The target is a PqqD family chaperone from Streptomyces, involved in lasso peptide biosynthesis: MTPLMAEQVSVVETEYGMVLLDERTGEYWQLTPSASTIVARLRDGGGVEEAVVALTRAFDVNEETARRDTLALVERLVQLQVMTR

The starting binder was a nanobody (VHH): DVQLVESGGGLVQAGGSLRLSCAASGFTFSSYWMYWGRQAPGKGREWVSGINPDGSKTAYASSVKGRFTISRDNAKNTLYLQMNNLKPEDTALYYCARGDAVRGFIYKITYWGQGTQVTVSS

This is the structural model for those sequences.
């Protein structure tokens, strides 16, 4: 299952990356440019592999590191209830 | 204890300007992203602007871009928001906040101050 943004989360695109608002809790989160790239691919309906490809194309990072970072980010966002699986 | 104290709000006519300040204490100010947010009556809090630790990167909500300028003075532990060409819809309680890194790719925006009221009359 492709992870999805939780319904209560609003996204603001900024020059540095995404800012997320959890409207249920009132908490704000700022994502780095690399994290924003991952979330953007997942929001477009892509999976982890599409996010990995996007990272390797946009940043100087190998596929293994990109996959590890993608999975870690998704795990954390699910833990924070910003994403669901 | 982290403390953020906002000041500089007031009543201003549309088209006017104000400069907000946020005095920071209880942490190493120069190591953190800092943010401004606002809350209009009866609405949720809105993210307004952010600035990285050394001030080289800034970001703005589309509603304020071109009119507001965020800045910081790390020697004085102070965050600023210069607000120009103010509009009635800018009326809100303005808060500053600190960004705490989470695993190096997410920042939690937290420690919101008490706020300073900005009221823009037409």
């Amino acid at each position: 299952m492709t992870p999805l943004m939780a319904e209560q989360v609003s996204v603001v695109e900024t020059e540095y990356g995404m800012v997320l608002l959890d409207e249920r809790t009132g908490e704000y989160w700022q994502l780095t440019p690399s994290a924003s790239t991952i979330v953007a691919r997942l929001r477009d309906g892509g999976g982890v592999e599409e996010a990995v490809v996007a990272l390797t194309r946009a940043f100087d990072v190998n596929e293994e590191t990109a996959r590890r970072d993608t999975l870690a980010l998704v795990e954390r966002l699910v833990q924070l209830q910003v994403m669901t699986r | 204890d982290v403390q953020l104290v906002e000041s500089g709000g007031g009543l201003v006519q549309a088209g006017g300007s104000l400069r907000l300040s946020c005095a920071a204490s209880g942490f190493t100010f120069s190591s953190y992203w800092m943010y401004w947010g606002r809350q209009a009556p009866g609405k949720g809090r809105e993210w307004v602007s952010g600035i990285n630790p050394d001030g080289s990167k800034t970001a703005y909500a589309s509603s304020v871009k071109g009119r507001f300028t965020i800045s910081r003075d790390n020697a004085k532990n102070t965050l600023y928001l210069q607000m120009n060409n103010l509009k009635p819809e800018d009326t809100a309680l303005y808060y500053c906040a600190r960004g705490d890194a989470v695993r190096g790719f997410i920042y939690k925006i937290t420690y919101w101050g008490q706020g300073t009221q900005v009221t823009v009359s037409s």

Residues are numbered sequentially along each chain, not by an antibody scheme. The site centered on a target strand running from Glu27 to Leu31. On one side lay a helix bearing Ala72, Leu73, Arg76, Leu77 and Leu80, and on the other a patch including Thr14, Glu15, Tyr16 and Val19. The binder's CDR3 loop paired with the strand through backbone hydrogen bonds and reached the helix, while CDR1, CDR2 and the framework covered the patch and the target's Tyr28 and Gln30.

Every structure and every shift in binding described here was computed, not measured. Each variant was built from, and compared with, the best design so far, called the template.

## Variant 1: I109F

I109F, in CDR3, was predicted to weaken binding. The binder's Ile109 had made a backbone hydrogen bond with the target's Tyr28 and rested against that residue. Phenylalanine kept both interactions and also reached the target's Trp29, so the contacts alone do not explain the decline. A rigid ring may simply have fitted this space less comfortably.

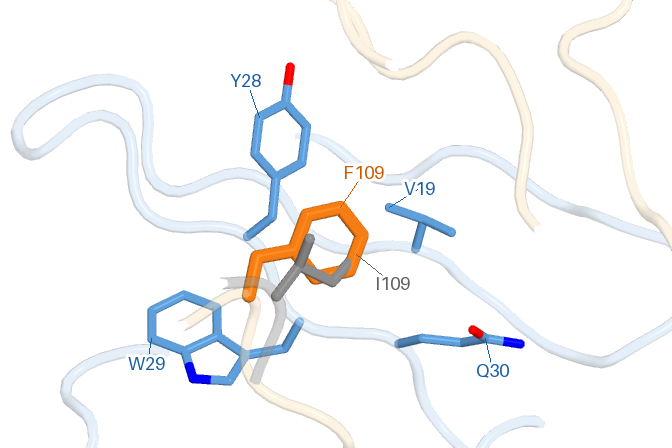
I109F near the target's Tyr28 and Trp29, with the old side chain in gray, the new one in orange and target residues in blue. These views use one predicted model apiece and draw its polar contacts as dashes; the text goes by what most predictions agree on, which may be fewer bonds.

## Variant 2: Y35L

The CDR1 change Y35L ranked far worse. The binder's Tyr35 had both leaned on and hydrogen-bonded to the target's Gln30, and with leucine there the complex could not be modelled reliably. Leucine is shorter and has no hydroxyl, which probably left that polar residue without a suitable partner.

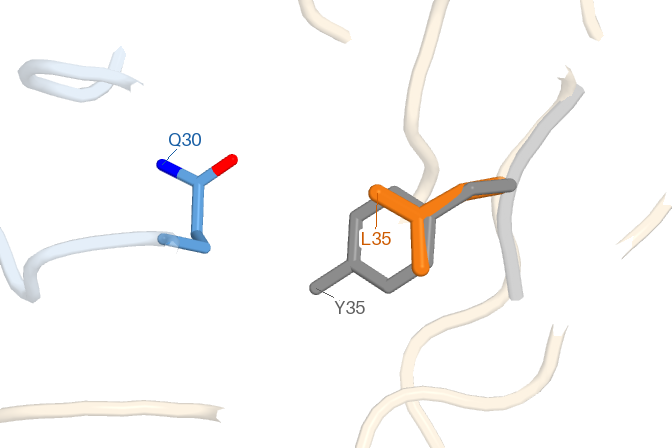
Y35L beside the target's Gln30.

## Variant 3: K57W+V102Q+K108Y

Predicted binding was much weaker with K57W+V102Q+K108Y. In the template, Lys57 of CDR2 lay against the target's Tyr16. In CDR3, Val102 only grazed the target, while Lys108 formed a salt bridge with its Glu27 and lay along its Trp29. The variant found no convincing binding position. Tyrosine cannot replace a salt bridge, but any of the three changes could have contributed.

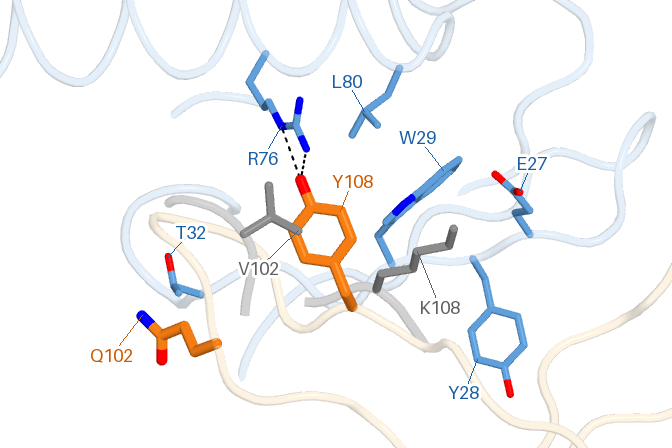
K108Y and V102Q with target residues including Glu27, Trp29 and Arg76.

## Variant 4: W33N+I106V+K108L

W33N+I106V+K108L was strongly disfavored by the calculation, and no dependable complex emerged. The binder's Trp33, in CDR1, had covered the target's Tyr16 and Gln30, and Ile106, in CDR3, had nestled among the target's Trp29, Leu31, Leu73, Arg76 and Leu77. Both side chains became smaller just as position 108 lost its charge, so the individual costs cannot be separated.

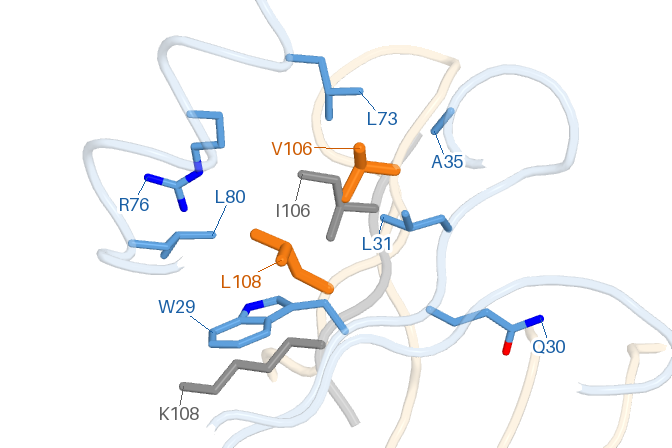
I106V and K108L with target residues including Trp29, Leu31, Leu73 and Arg76.

## Variant 5: I109N

With I109N, the nanobody was expected to be a much weaker binder, and its placement on the target became uncertain. Asparagine is close to isoleucine in size but polar. The result suggests that the side chain next to the target's Tyr28 needed to be hydrophobic.

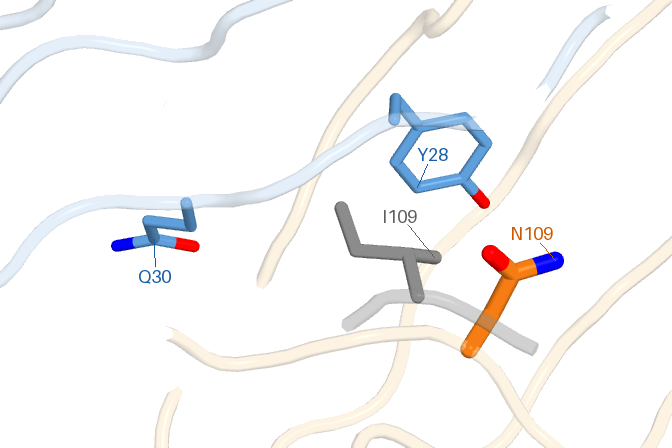
I109N beside the target's Tyr28 and Gln30.

## Variant 6: K108E

Reversing a CDR3 charge with K108E ranked far worse. The template's lysine had paired with the target's Glu27, whereas glutamate would bring two negative charges together. Repulsion and the lost salt bridge are a likely explanation, although there was no trustworthy structure of the variant complex to inspect.

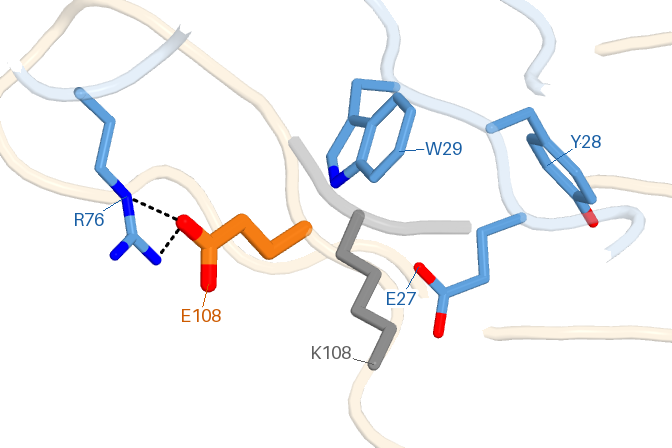
K108E with the target's Glu27, Tyr28, Trp29 and Arg76.

## Variant 7: W33L+N52F+K57H

The calculation strongly disfavored W33L+N52F+K57H and could not settle on a bound arrangement. The binder's Trp33 and Lys57 had both touched the target's Tyr16, while Asn52, in CDR2, had no consistent contact. Losing the broad tryptophan ring is a plausible cause, but it was not tested alone.

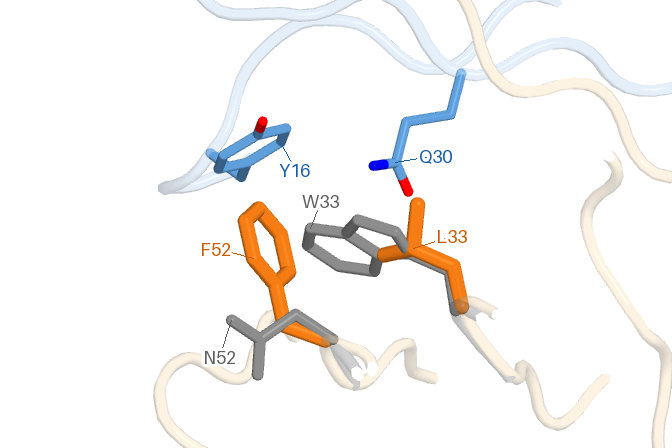
W33L and N52F near the target's Tyr16 and Gln30, with the variant superimposed on the template's pose.

## Variant 8: I109L

I109L was predicted to weaken binding. Like isoleucine, leucine touched the target's Tyr28 and kept the backbone hydrogen bond to it, so the contacts offer no explanation. The two side chains differ only in where they branch, which suggests that shape mattered here as well as hydrophobicity.

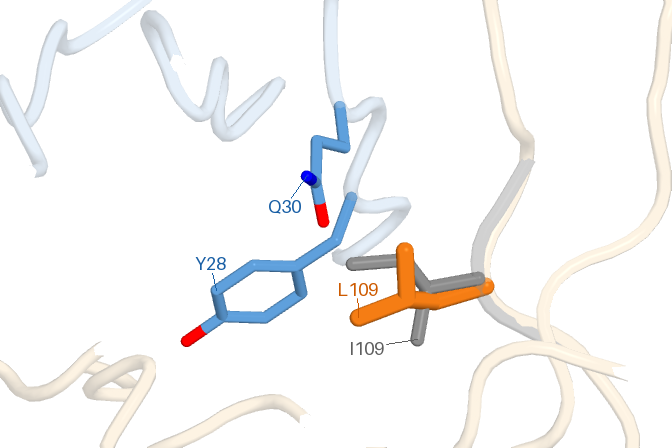
I109L beside the target's Tyr28 and Gln30.

## Variant 9: Y35R

Predicted binding was far weaker with Y35R, and the binder could not be placed with confidence. Arginine can donate hydrogen bonds, but it is charged and flexible. Together with Y35L, this suggests that the target's Gln30 was best served by tyrosine's combination of a flat, neutral ring and a hydroxyl.

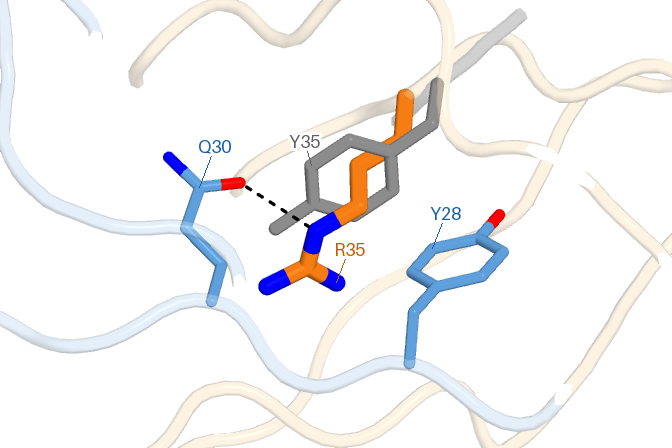
Y35R near the target's Tyr28 and Gln30.

## Variant 10: Y107K

Y107K, in CDR3, ranked far worse and gave no reliable complex. The binder's Tyr107 had held the target's Gln30 through a backbone hydrogen bond, which lysine could in principle also make. That contact does not account for the result; perhaps a charged side chain was poorly tolerated where the strands paired.

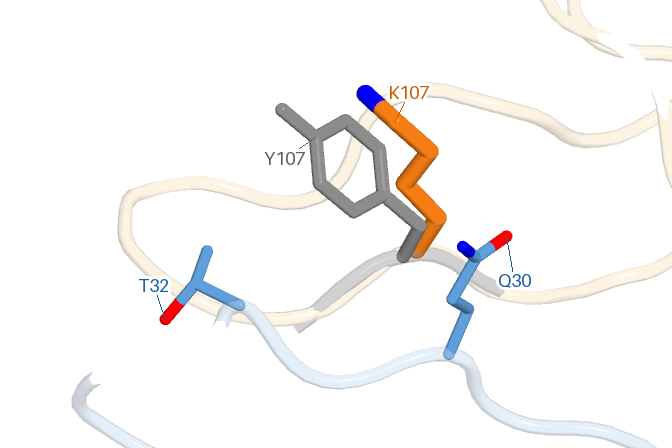
Y107K near the target's Gln30 and Thr32.

## Variant 11: K57H

On its own, K57H in CDR2 was predicted to strengthen binding. Lysine had lain against the target's Tyr16, while histidine made no consistent contact in this model. Elsewhere, the binder's Arg103 no longer sat close to the like-charged Arg76 of the target. Reduced repulsion may have helped, though the link to position 57 is indirect. This variant became the template.

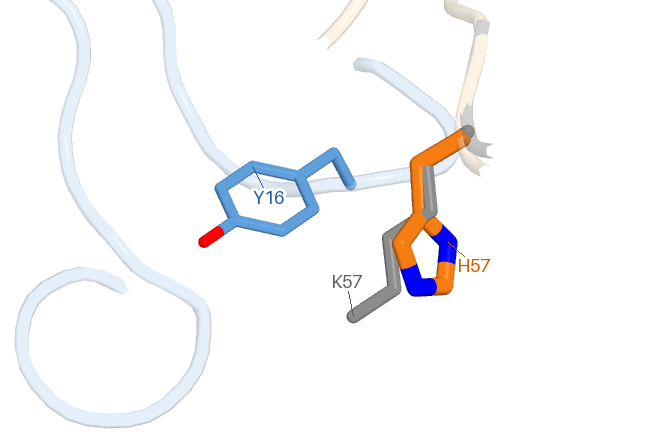
K57H beside the target's Tyr16.

## Variant 12: W33Y+T58R+G104H

W33Y+T58R+G104H, with a change in each CDR, was expected to be a much weaker binder. Tyr33 still touched the target's Tyr16 but lost tryptophan's contact with Gln30. Binder positions 58 and 104 only brushed the target, before and after. The framework's Lys65 also lost its salt bridge with the target's Glu15, and new packing by the binder's Trp47, Ala59 and Arg103 evidently did not compensate. No single change can be blamed.

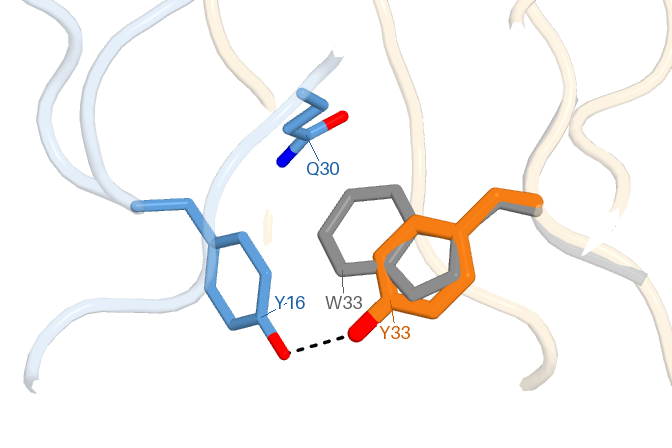
W33Y with the target's Tyr16 and Gln30.

## Variant 13: W33L+F105I+I109T

The combination W33L+F105I+I109T ranked far worse, with no well-defined binding position. In the template, CDR3's Phe105 had made a backbone hydrogen bond with the target's Thr32 and touched Thr32, Ala72 and Leu73. The variant removed aromatic rings at positions 33 and 105 and put a smaller, polar residue at 109, so several losses may have added up.

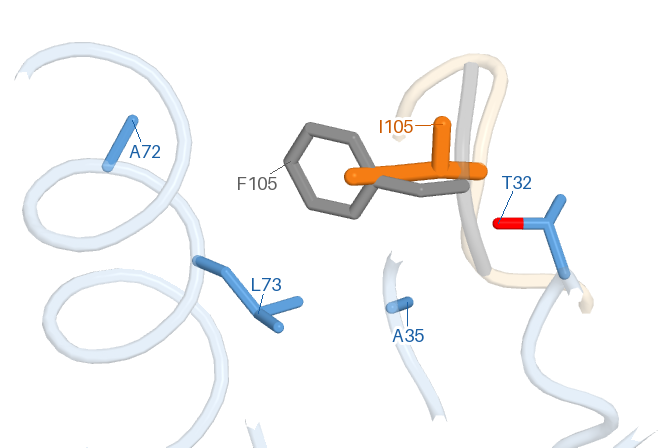
F105I with the target's Thr32, Ala35, Ala72 and Leu73.

## Variant 14: Y107K+K108E+I109V

Y107K+K108E+I109V was predicted to weaken binding greatly. These consecutive binder positions had run alongside the target strand from Glu27 to Gln30, and the new sequence yielded no credible complex. Y107K and K108E had each been strongly disfavored alone, so the result says little about valine at 109.

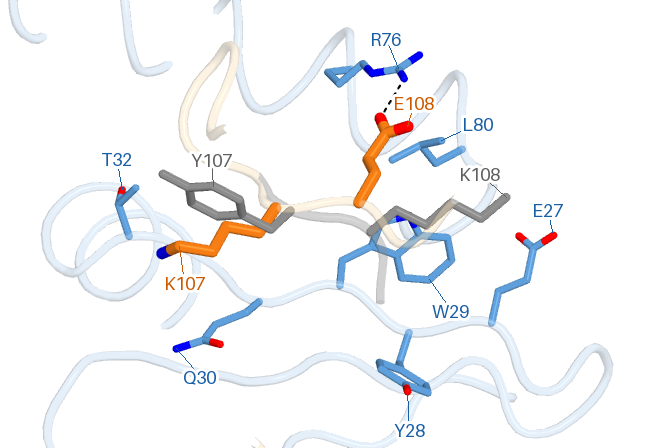
K108E and Y107K with target residues including Glu27, Trp29 and Gln30.

## Variant 15: F105D

The CDR3 change F105D ranked better. Aspartate kept the backbone hydrogen bond and packing with the target's Thr32, and touched Ala35 instead of Ala72 and Leu73. Meanwhile, the binder's Arg103 settled against the target's Ala72 and Arg76, and its Ile106 reached the target's Leu80. Replacing the ring with a small, acidic group may have let these neighbors fit the helix better. F105D joined K57H in the template.

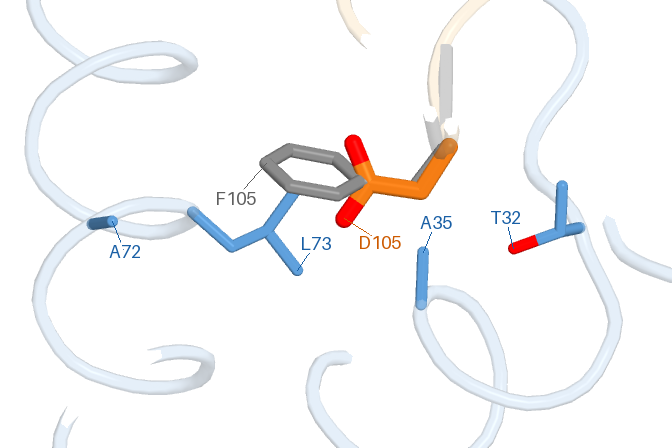
F105D with the target's Thr32, Ala35, Ala72 and Leu73.

## Variant 16: A101Y+G104D+Y107I

A101Y+G104D+Y107I, all in CDR3, was favored by the calculation. Ile107 kept the backbone hydrogen bond with the target's Gln30 and added packing against it. As before, binder position 101 had no stable contact and 104 only skimmed the target's Thr32, while Val102 lost a contact with the target's Arg76. Isoleucine is well suited to strands and may have supported the pairing, but its effect was not isolated. All three changes entered the template.

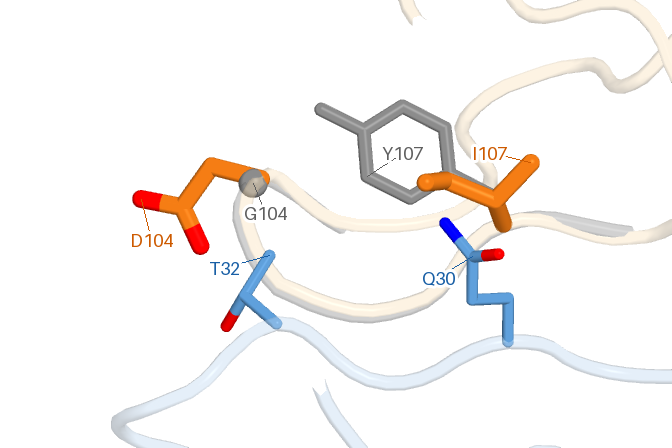
Y107I and G104D near the target's Gln30 and Thr32.

## Variant 17: I106T+K108A+I109V

With I106T+K108A+I109V, predicted binding was far weaker. The binder's Ile106 had touched the target's Leu31, Leu73, Arg76, Leu77 and Leu80, but threonine retained only Leu31. Ala108 lost the salt bridge to the target's Glu27. Val109 still touched the target's Tyr28 but lost its backbone hydrogen bond there, as did the framework's Arg45 and Trp47. Together, the smaller side chains appear to have loosened the interface beyond CDR3.

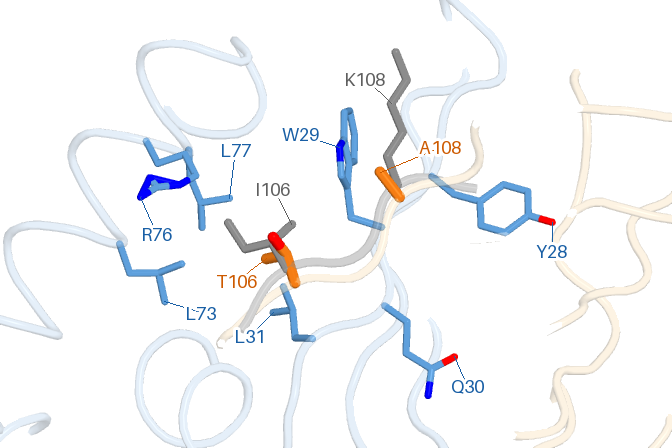
I106T and K108A with target residues including Trp29, Leu31, Leu73 and Leu77.

## The best design

The best design was variant 16, carrying K57H+A101Y+G104D+F105D+Y107I: DVQLVESGGGLVQAGGSLRLSCAASGFTFSSYWMYWGRQAPGKGREWVSGINPDGSHTAYASSVKGRFTISRDNAKNTLYLQMNNLKPEDTALYYCARGDYVRDDIIKITYWGQGTQVTVSS

It ranked far better than the starting nanobody, and its interface was predicted with confidence. In this model, the binder's His57 did rest against the target's Tyr16.

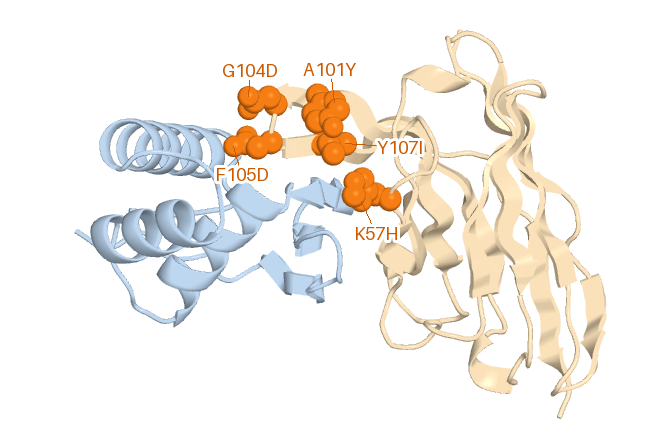
The final complex, with the target in pale blue, the binder in pale orange and side chains that differ from the start as orange spheres.

## What this target wants

The predictions favor a CDR3 that pairs its backbone with the target's Tyr28, Gln30 and Thr32. Along that stretch of the binder, they favor hydrophobic Ile106 among the target's leucines, positive Lys108 opposite the target's Glu27, and Ile109 against its Tyr28, where even leucine ranked worse. Aspartate was preferred to phenylalanine at 105, and isoleucine at 107 was part of a favored combination.

Outside CDR3, the best model kept the binder's Tyr35 and Trp33 on the target's Gln30, with Trp33 also covering Tyr16. The evidence for Trp33, like that for Ile106, comes only from combined changes. Histidine was preferred to lysine at 57. The framework contributed too, though it was never varied: Arg45, Trp47 and Trp112 met the target's Tyr28, and Lys65 paired with its Glu15.

The calculations argue against a negative charge at binder position 108, lysine at 107, a polar or differently shaped residue at 109, leucine or arginine at 35, and shrinking several central CDR3 side chains at once.